Mutations in a minibinder designed against shikimate kinase

Target, shikimate kinase: MAEKRNIFLVGPMGAGKSTIGRHLAQQLHMEFIDSDTVIEERTGADIAWVFDVEGEEGFRKREEAVINDLTEQQGIVLATGGGSVISKENRNRLSARGIVVYLETTIEKQLARTNRDKKRPLLQTDCPREVLEQLAEDRNPLYEEIADITVRTDDQSAKVVANQIVKMLEEHIM

Starting minibinder: SRRERRRRRMEKLMRRLEWLEEVLEKFREQFEKSRSIEEKYKIAMKMEYIIDLIENVIEELIDIAEEQ

Here is the predicted structure of the unmutated complex.
């Protein structure tokens, strides 16, 4: 294939989608886009206010529109929000319009990254394990449903994981 | 100057990070005060979005610091 395919990164919070995506895009000479950033830019309003007024459903509709627009592009590495797979429309578009890479991580690694990430010493969350387990239960089957490639990210640097993805993409494209 | 543009960009990103951390703290308070797993789950979705934005800002700050 002479044209560059889109590469879509899915996975839970703390999987390193943005960090890994930036490295991957650099290695493939592709543009990196983060959908959550685009949602914020297009919204323009106070983020907390949007959730208060429109709720989760309103956010998901905004997310769907952004995902549709971004996946119509070609040759991008797109990092998606952890909940993007909840929408069937998003799953259909991601699966149809690019190569989906599922960044798999354990609950233990998510807890470590959100509580003790060295890059974010001021960021501290006390998200209970039960909530993370419920999110994983609801979402992991959806990530698996659309994944073309699955990569385990635990205890590996973003650069190493990006290199692994490049190699797996070469095998998959064949 | 190039040094001045870099300093202004760093300051803008730091102010954005402070704002996002304030929003996250508001959601964290709501999370701690909620009494049901269902309510905590909904609040965690809001926090997840803010955390992703914070991660992007931190990565930009690291990139600028490494440009030296």
């Amino acid at each position: 294939m002479a044209e560059k395919r889109n590469i879509f990164l899915v996975g839970p919070m703390g999987a390193g989608k943005s960090t890994i995506g930036r490295h991957l895009a650099q290695q493939l000479h592709m543009e990196f886009i983060d959908s959550d950033t685009v949602i914020e830019e297009r919204t323009g309003a106070d983020i907390a206010w949007v959730f208060d007024v429109e709720g989760e459903e309103g956010f998901r509709k905004r997310e769907e529109a952004v995902i549709n627009d971004l996946t119509e592009q070609q040759g991008i590495v797109l990092a998606t929000g952890g909940g993007s797979v909840i929408s069937k429309e998003n799953r259909n578009r991601l699966s149809a319009r690019g190569i989906v890479v599922y960044l798999e991580t354990t609950i233990e690694k998510q807890l470590a990254r959100t509580n003790r990430d060295k890059k974010r010493p001021l960021l501290q969350t006390d998200c209970p394990r039960e909530v993370l387990e419920q999110l994983a239960e609801d979402r992991n089957p959806l990530y698996e449903e659309i994944a073309d490639i699955t990569v385990r990210t635990d205890d590996q640097s973003a650069k190493v994981v990006a290199n692994q993805i490049v190699k797996m993409l070469e095998e998959h494209i064949m | 100057s190039r040094r001045e543009r870099r300093r202004r960009r760093m300051e803008k990103l730091m102010r954005r990070l402070e704002w996002l951390e304030e929003v996250l703290e508001k959601f964290r308070e709501q999370f701690e005060k909620s009494r049901s797993i269902e309510e905590k789950y909904k609040i965690a979705m809001k926090m997840e979005y803010i955390i992703d934005l914070i991660e992007n800002v931190i990565e930009e700050l690291i990139d600028i610091a490494e440009e030296q």

All structures and binding effects described here were computed, and none was measured.

The first variant carried Ala44→Met in the binder's second helix, where alanine had only grazed target Cys127 and Val131. It was a far better predicted binder than the starting design and became the current lead. Methionine lay against target Met13, Thr114, Pro128, Val131, Leu132 and Leu135, so its long, flexible side chain probably filled a largely hydrophobic pocket that alanine had left empty.

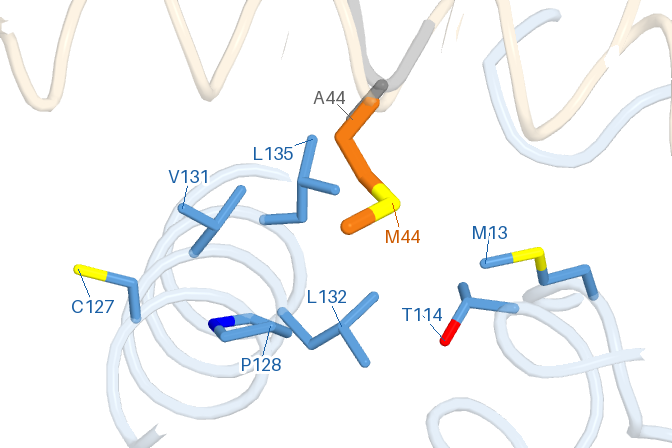
Ala44→Met near target Met13, Val131, Leu132 and Leu135, with the old side chain gray, the new one orange and target residues blue. Here and below, any dashes link polar atoms that lie close in one sampled model; the discussion ignores those that don't recur across predictions.

Arg16→Ala, in the first helix, was paired with Glu55→Asp, in the second. The arginine had formed a salt bridge with target Glu40, and the glutamate with target Arg113. The variant scored about level with the current lead and was not kept. Ala16 made no stable contact, whereas Asp55 preserved the bridge to Arg113. Either both mutations mattered little or their effects cancelled.

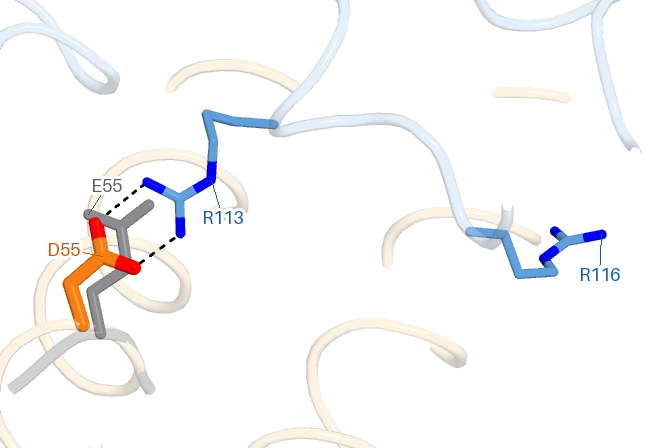
Glu55→Asp beside target Arg113 and Arg116.

Lys42→Glu reversed the charge of a second-helix residue that had no lasting contact with the target. Predicted binding was essentially unchanged, and the current lead stood. Glutamate did not engage the target either, suggesting that charge mattered little here.

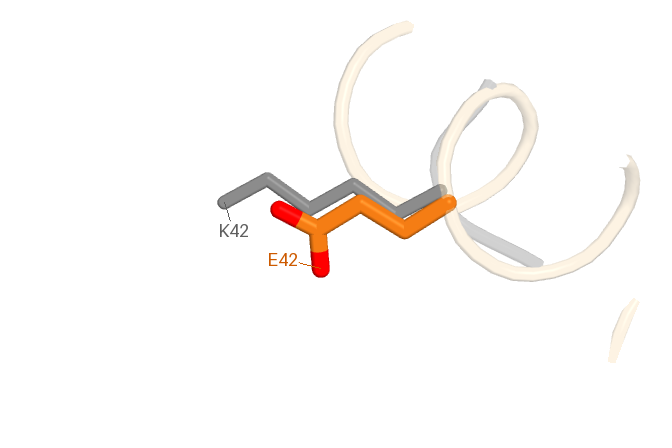
Lys42→Glu, with no target residue near enough to be drawn.

Glu59→Thr shortened a side chain that had hydrogen-bonded to target Thr19 and rested against both it and Arg22. The mutation made no appreciable difference in silico and was dropped. Threonine reproduced those contacts, so a small polar residue seemed sufficient.

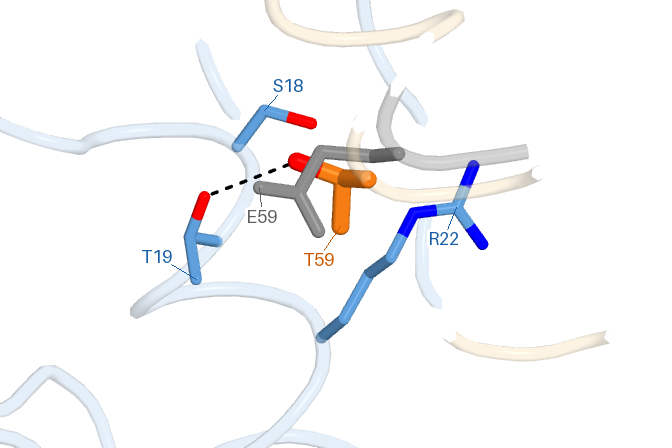
Glu59→Thr near target Ser18, Thr19 and Arg22.

Tyr41→His replaced a second-helix ring that had lain on target Gln134 and Leu135 and hydrogen-bonded to Asp138. This variant was far inferior to the current lead by the score. Histidine retained only Leu135, probably because the smaller ring could neither cover the same stretch of target helix nor reach the aspartate.

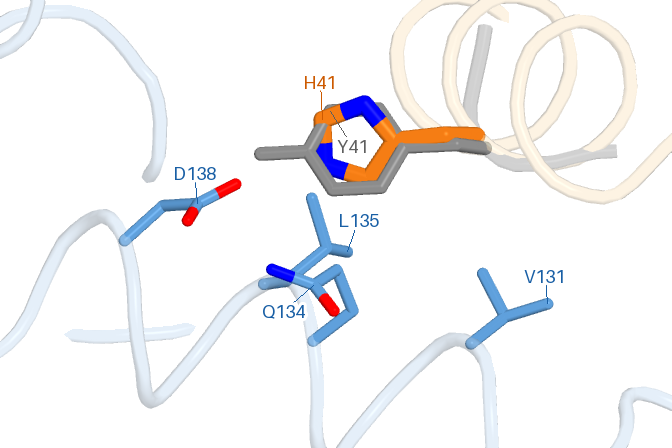
Tyr41→His near target Gln134, Leu135 and Asp138.

Glu48→Asp altered a binder residue that had fitted against target Met13 and Gly82 while forming a salt bridge with Arg139. The mutation was predicted to diminish binding and was discarded. Aspartate kept Met13 and the bridge but lost Gly82, which suggested that the site needed glutamate's length as well as its charge.

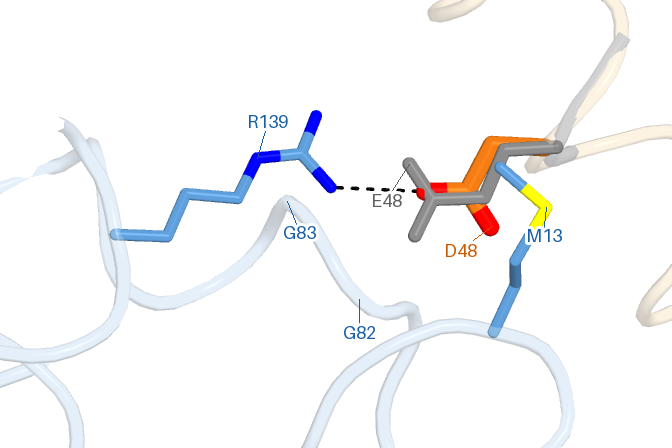
Glu48→Asp among target Met13, Gly82 and Arg139.

Arg28→Ser and Lys46→Ser were introduced together, one in each helix. The arginine had hydrogen-bonded to the backbone of target Thr114, and the lysine had leaned on target Phe51. In silico the variant roughly matched the current lead, which was retained. Ser28 had no persistent partner, while Ser46 still met Phe51. Neither long, basic side chain appeared essential.

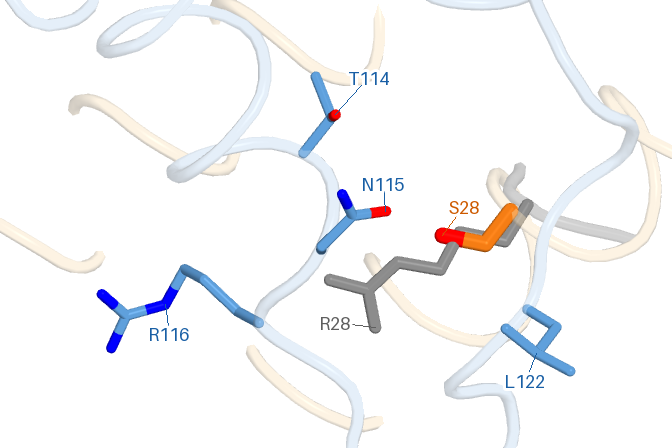
Arg28→Ser near target Thr114, Asn115 and Arg116.

Asn56→Gln lengthened a binder amide that had hydrogen-bonded to target Ser18 and Asp34. The result was a poorer predicted binder than the current lead. Glutamine kept both partners and added a hydrogen bond to target Arg22, so the contacts did not explain the decline. The extra methylene may have fitted awkwardly in this polar site.

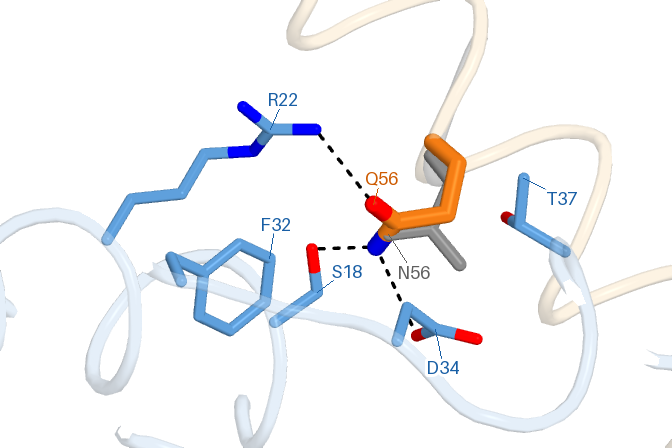
Asn56→Gln among target Ser18, Arg22 and Asp34.

Glu55→Asp was next tried alone, at the binder position that had been paired with target Arg113. It outperformed the current lead in silico and took its place. Aspartate formed salt bridges with both Arg113 and Arg116 of the target, the shorter side chain apparently placing its charge within reach of each. In hindsight, Arg16→Ala may have masked this benefit in the earlier combination.

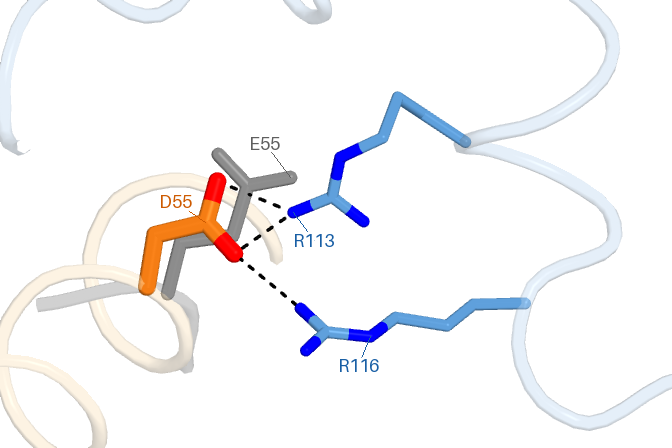
Glu55→Asp with target Arg113 and Arg116.

Glu48→Ile and Tyr49→Phe changed neighbors in the second helix. Besides contacting target Gly82 and Arg139, Glu48 had hydrogen-bonded to the Met13 backbone. Tyr49 had nestled against target Asp36, Ile47, Phe51 and Phe59, with hydrogen bonds to the backbone of Asp36 and Glu40. The variant underperformed the current lead in silico by a wide margin. The binder shifted on the target, Ile48 turned to Val131 and Leu132, and Phe49 kept only the hydrophobic partners. Loss of polar anchoring was a likely cause, although the two effects could not be separated.

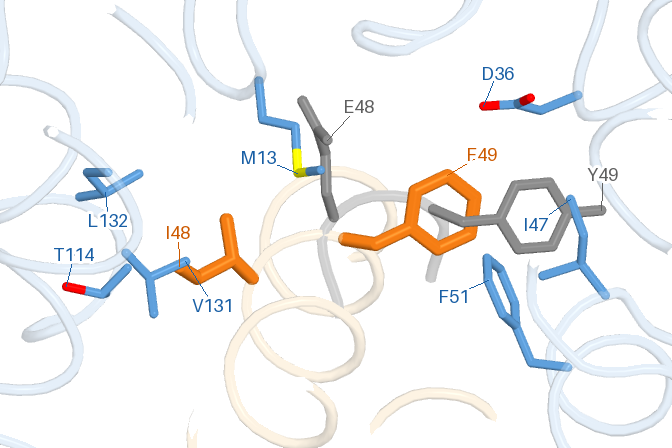
Tyr49→Phe and Glu48→Ile near target Met13, Ile47, Phe51, Val131 and Leu132.

Trp19→Arg accompanied Asn56→Asp. The first-helix tryptophan had rested on target Asp46, and the asparagine had hydrogen-bonded to target Ser18, Arg22 and Asp34. The pair was expected neither to help nor to hurt and was not adopted. Arg19 made no stable contact. Asp56 hydrogen-bonded to Ser18 and Thr37 and formed a salt bridge with Arg22, but repulsion from nearby Asp34 may have offset that attraction.

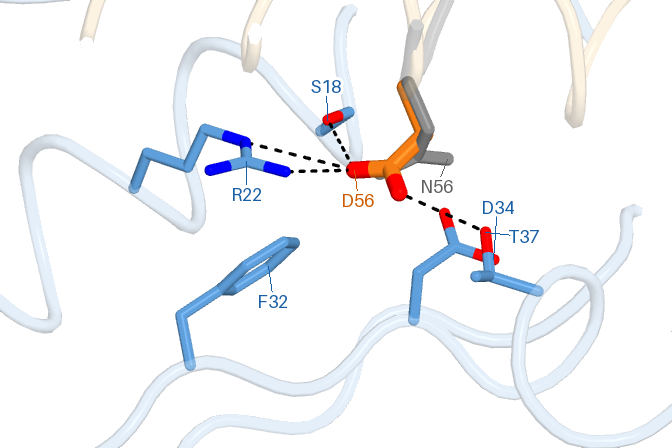
Asn56→Asp among target Ser18, Arg22, Asp34 and Thr37.

Lys40→Tyr was combined with Met45→Glu, both in the second helix. The lysine had touched target Cys127, and the methionine had lain against target Glu56 and Leu135. Together they were predicted to diminish binding sharply, leaving the current lead in place. Tyr40 contacted Cys127 and Val131. Glu45 gained a salt bridge with target Arg139, but lost Leu135 and put a negative charge beside Glu56. That trade was a plausible cause, though neither mutation was tested alone.

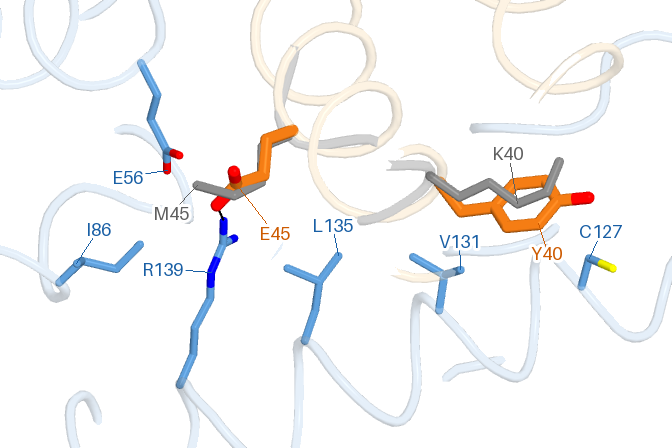
Met45→Glu and Lys40→Tyr near target Glu56, Cys127, Val131, Leu135 and Arg139.

Leu53→Gln put a polar group where the binder's leucine had lain across target Asp36 and Glu40. By the score, the variant was inferior to the current lead. Glutamine touched only Asp36, and binder Tyr49 lost its hydrogen bonds to the target backbone. Leucine probably fitted the nonpolar portions of these acidic residues more snugly.

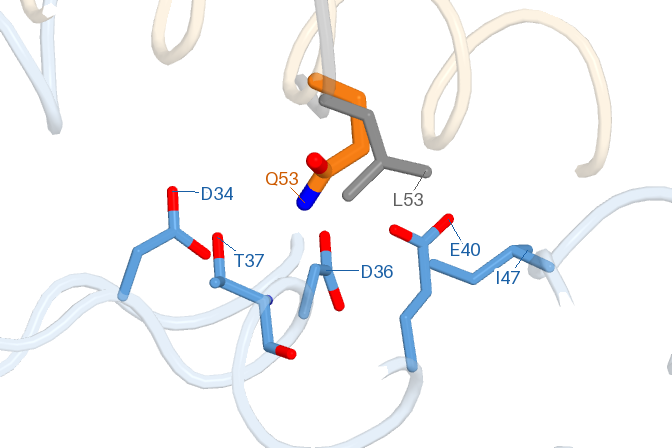
Leu53→Gln near target Asp36, Thr37 and Glu40.

Arg16→Asn and Tyr49→Trp replaced the binder's salt-bridge partner for target Glu40 and the ring seated against target Asp36, Ile47, Phe51 and Phe59. The combination was expected to hurt binding and was set aside. Asn16 scarcely reached Glu40. Trp49 added target Ile39 and hydrogen-bonded to Asp36, but no longer to the Glu40 backbone. The lost salt bridge, the bulkier ring or both could have been responsible.

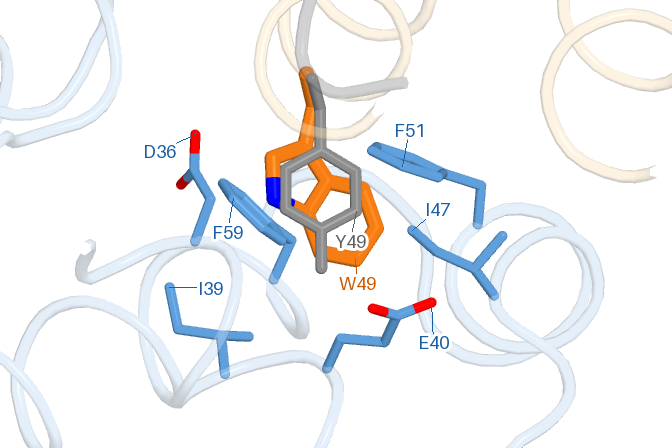
Tyr49→Trp among target Asp36, Ile39, Ile47, Phe51 and Phe59.

Glu48→Ile was then paired with Asp63→Glu. Glu48 had engaged target Met13, Gly82 and Arg139, while Asp63, late in the second helix, had formed a salt bridge with target Arg22. This was a much poorer predicted binder than the current lead. Glu63 kept its bridge, but Ile48 exchanged the polar contacts for hydrophobic ones with Met13, Val131 and Leu132, and the binder again shifted. The resemblance to the earlier Ile48 variant pointed to loss of the glutamate as the likely cause.

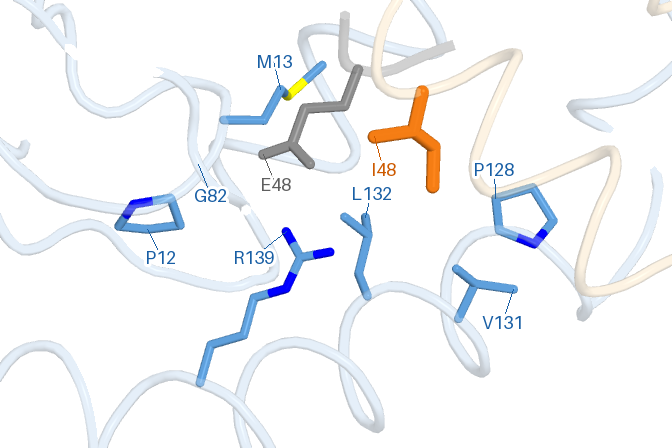
Glu48→Ile near target Met13, Gly82, Val131, Leu132 and Arg139.

Tyr49→Val and Ile50→Ser reduced adjacent side chains in the second helix. Tyrosine had contacted target Asp36, Glu40, Ile47, Phe51 and Phe59, whereas isoleucine had only brushed Ile47. The variant proved superior by the score and became the current lead. Val49 kept just Ile47 and Phe59, and Ser50 had no stable partner. Elsewhere, binder Arg28, Phe31 and Glu32 gained contacts with target Lys118, Asp126 and Arg120, respectively. The local contacts did not explain the gain. Reduced bulk may have let the binder settle better, but neither mutation could be credited alone.

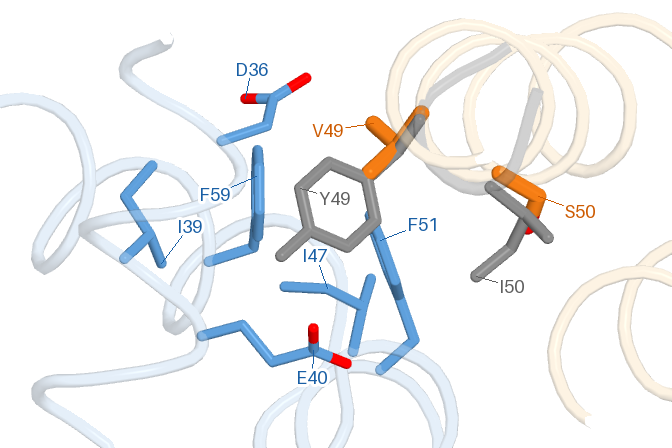
Tyr49→Val and Ile50→Ser near target Ile47, Phe51 and Phe59.

That variant was the best overall, carrying Ala44→Met, Tyr49→Val, Ile50→Ser and Glu55→Asp. It was a far better predicted binder than the starting design, with a confidently modelled interface.

Final minibinder: SRRERRRRRMEKLMRRLEWLEEVLEKFREQFEKSRSIEEKYKIMMKMEVSIDLIDNVIEELIDIAEEQ

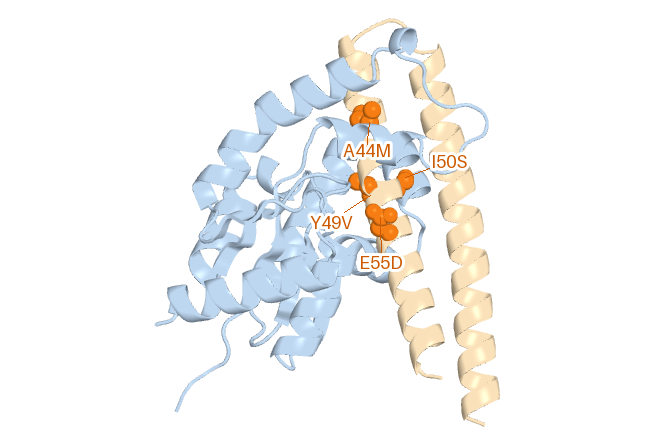
The final complex, with the target pale blue, the binder pale orange and side chains that differ from the start as orange spheres.

Overall, the predictions favored an interface carried mainly by the binder's second helix. They called for a long hydrophobic side chain at position 44, in the pocket around target Met13, Val131, Leu132 and Leu135, with Tyr41 nearby reaching target Asp138. The preferred acids were glutamate at 48, facing target Arg139, and aspartate at 55, facing target Arg113 and Arg116. Leucine suited position 53, and a short polar residue suited 56. Position 49 did not require an aromatic ring, since valine was favored when accompanied by Ser50. Positions 28, 42, 46 and 59 tolerated the substitutions tried. The predictions argued against histidine at 41, a shorter or nonpolar residue at 48, and glutamine at 53 or 56. Less certainly, because they were tested only alongside other mutations, they also disfavored tryptophan at 49 and an acid at 45 beside target Glu56.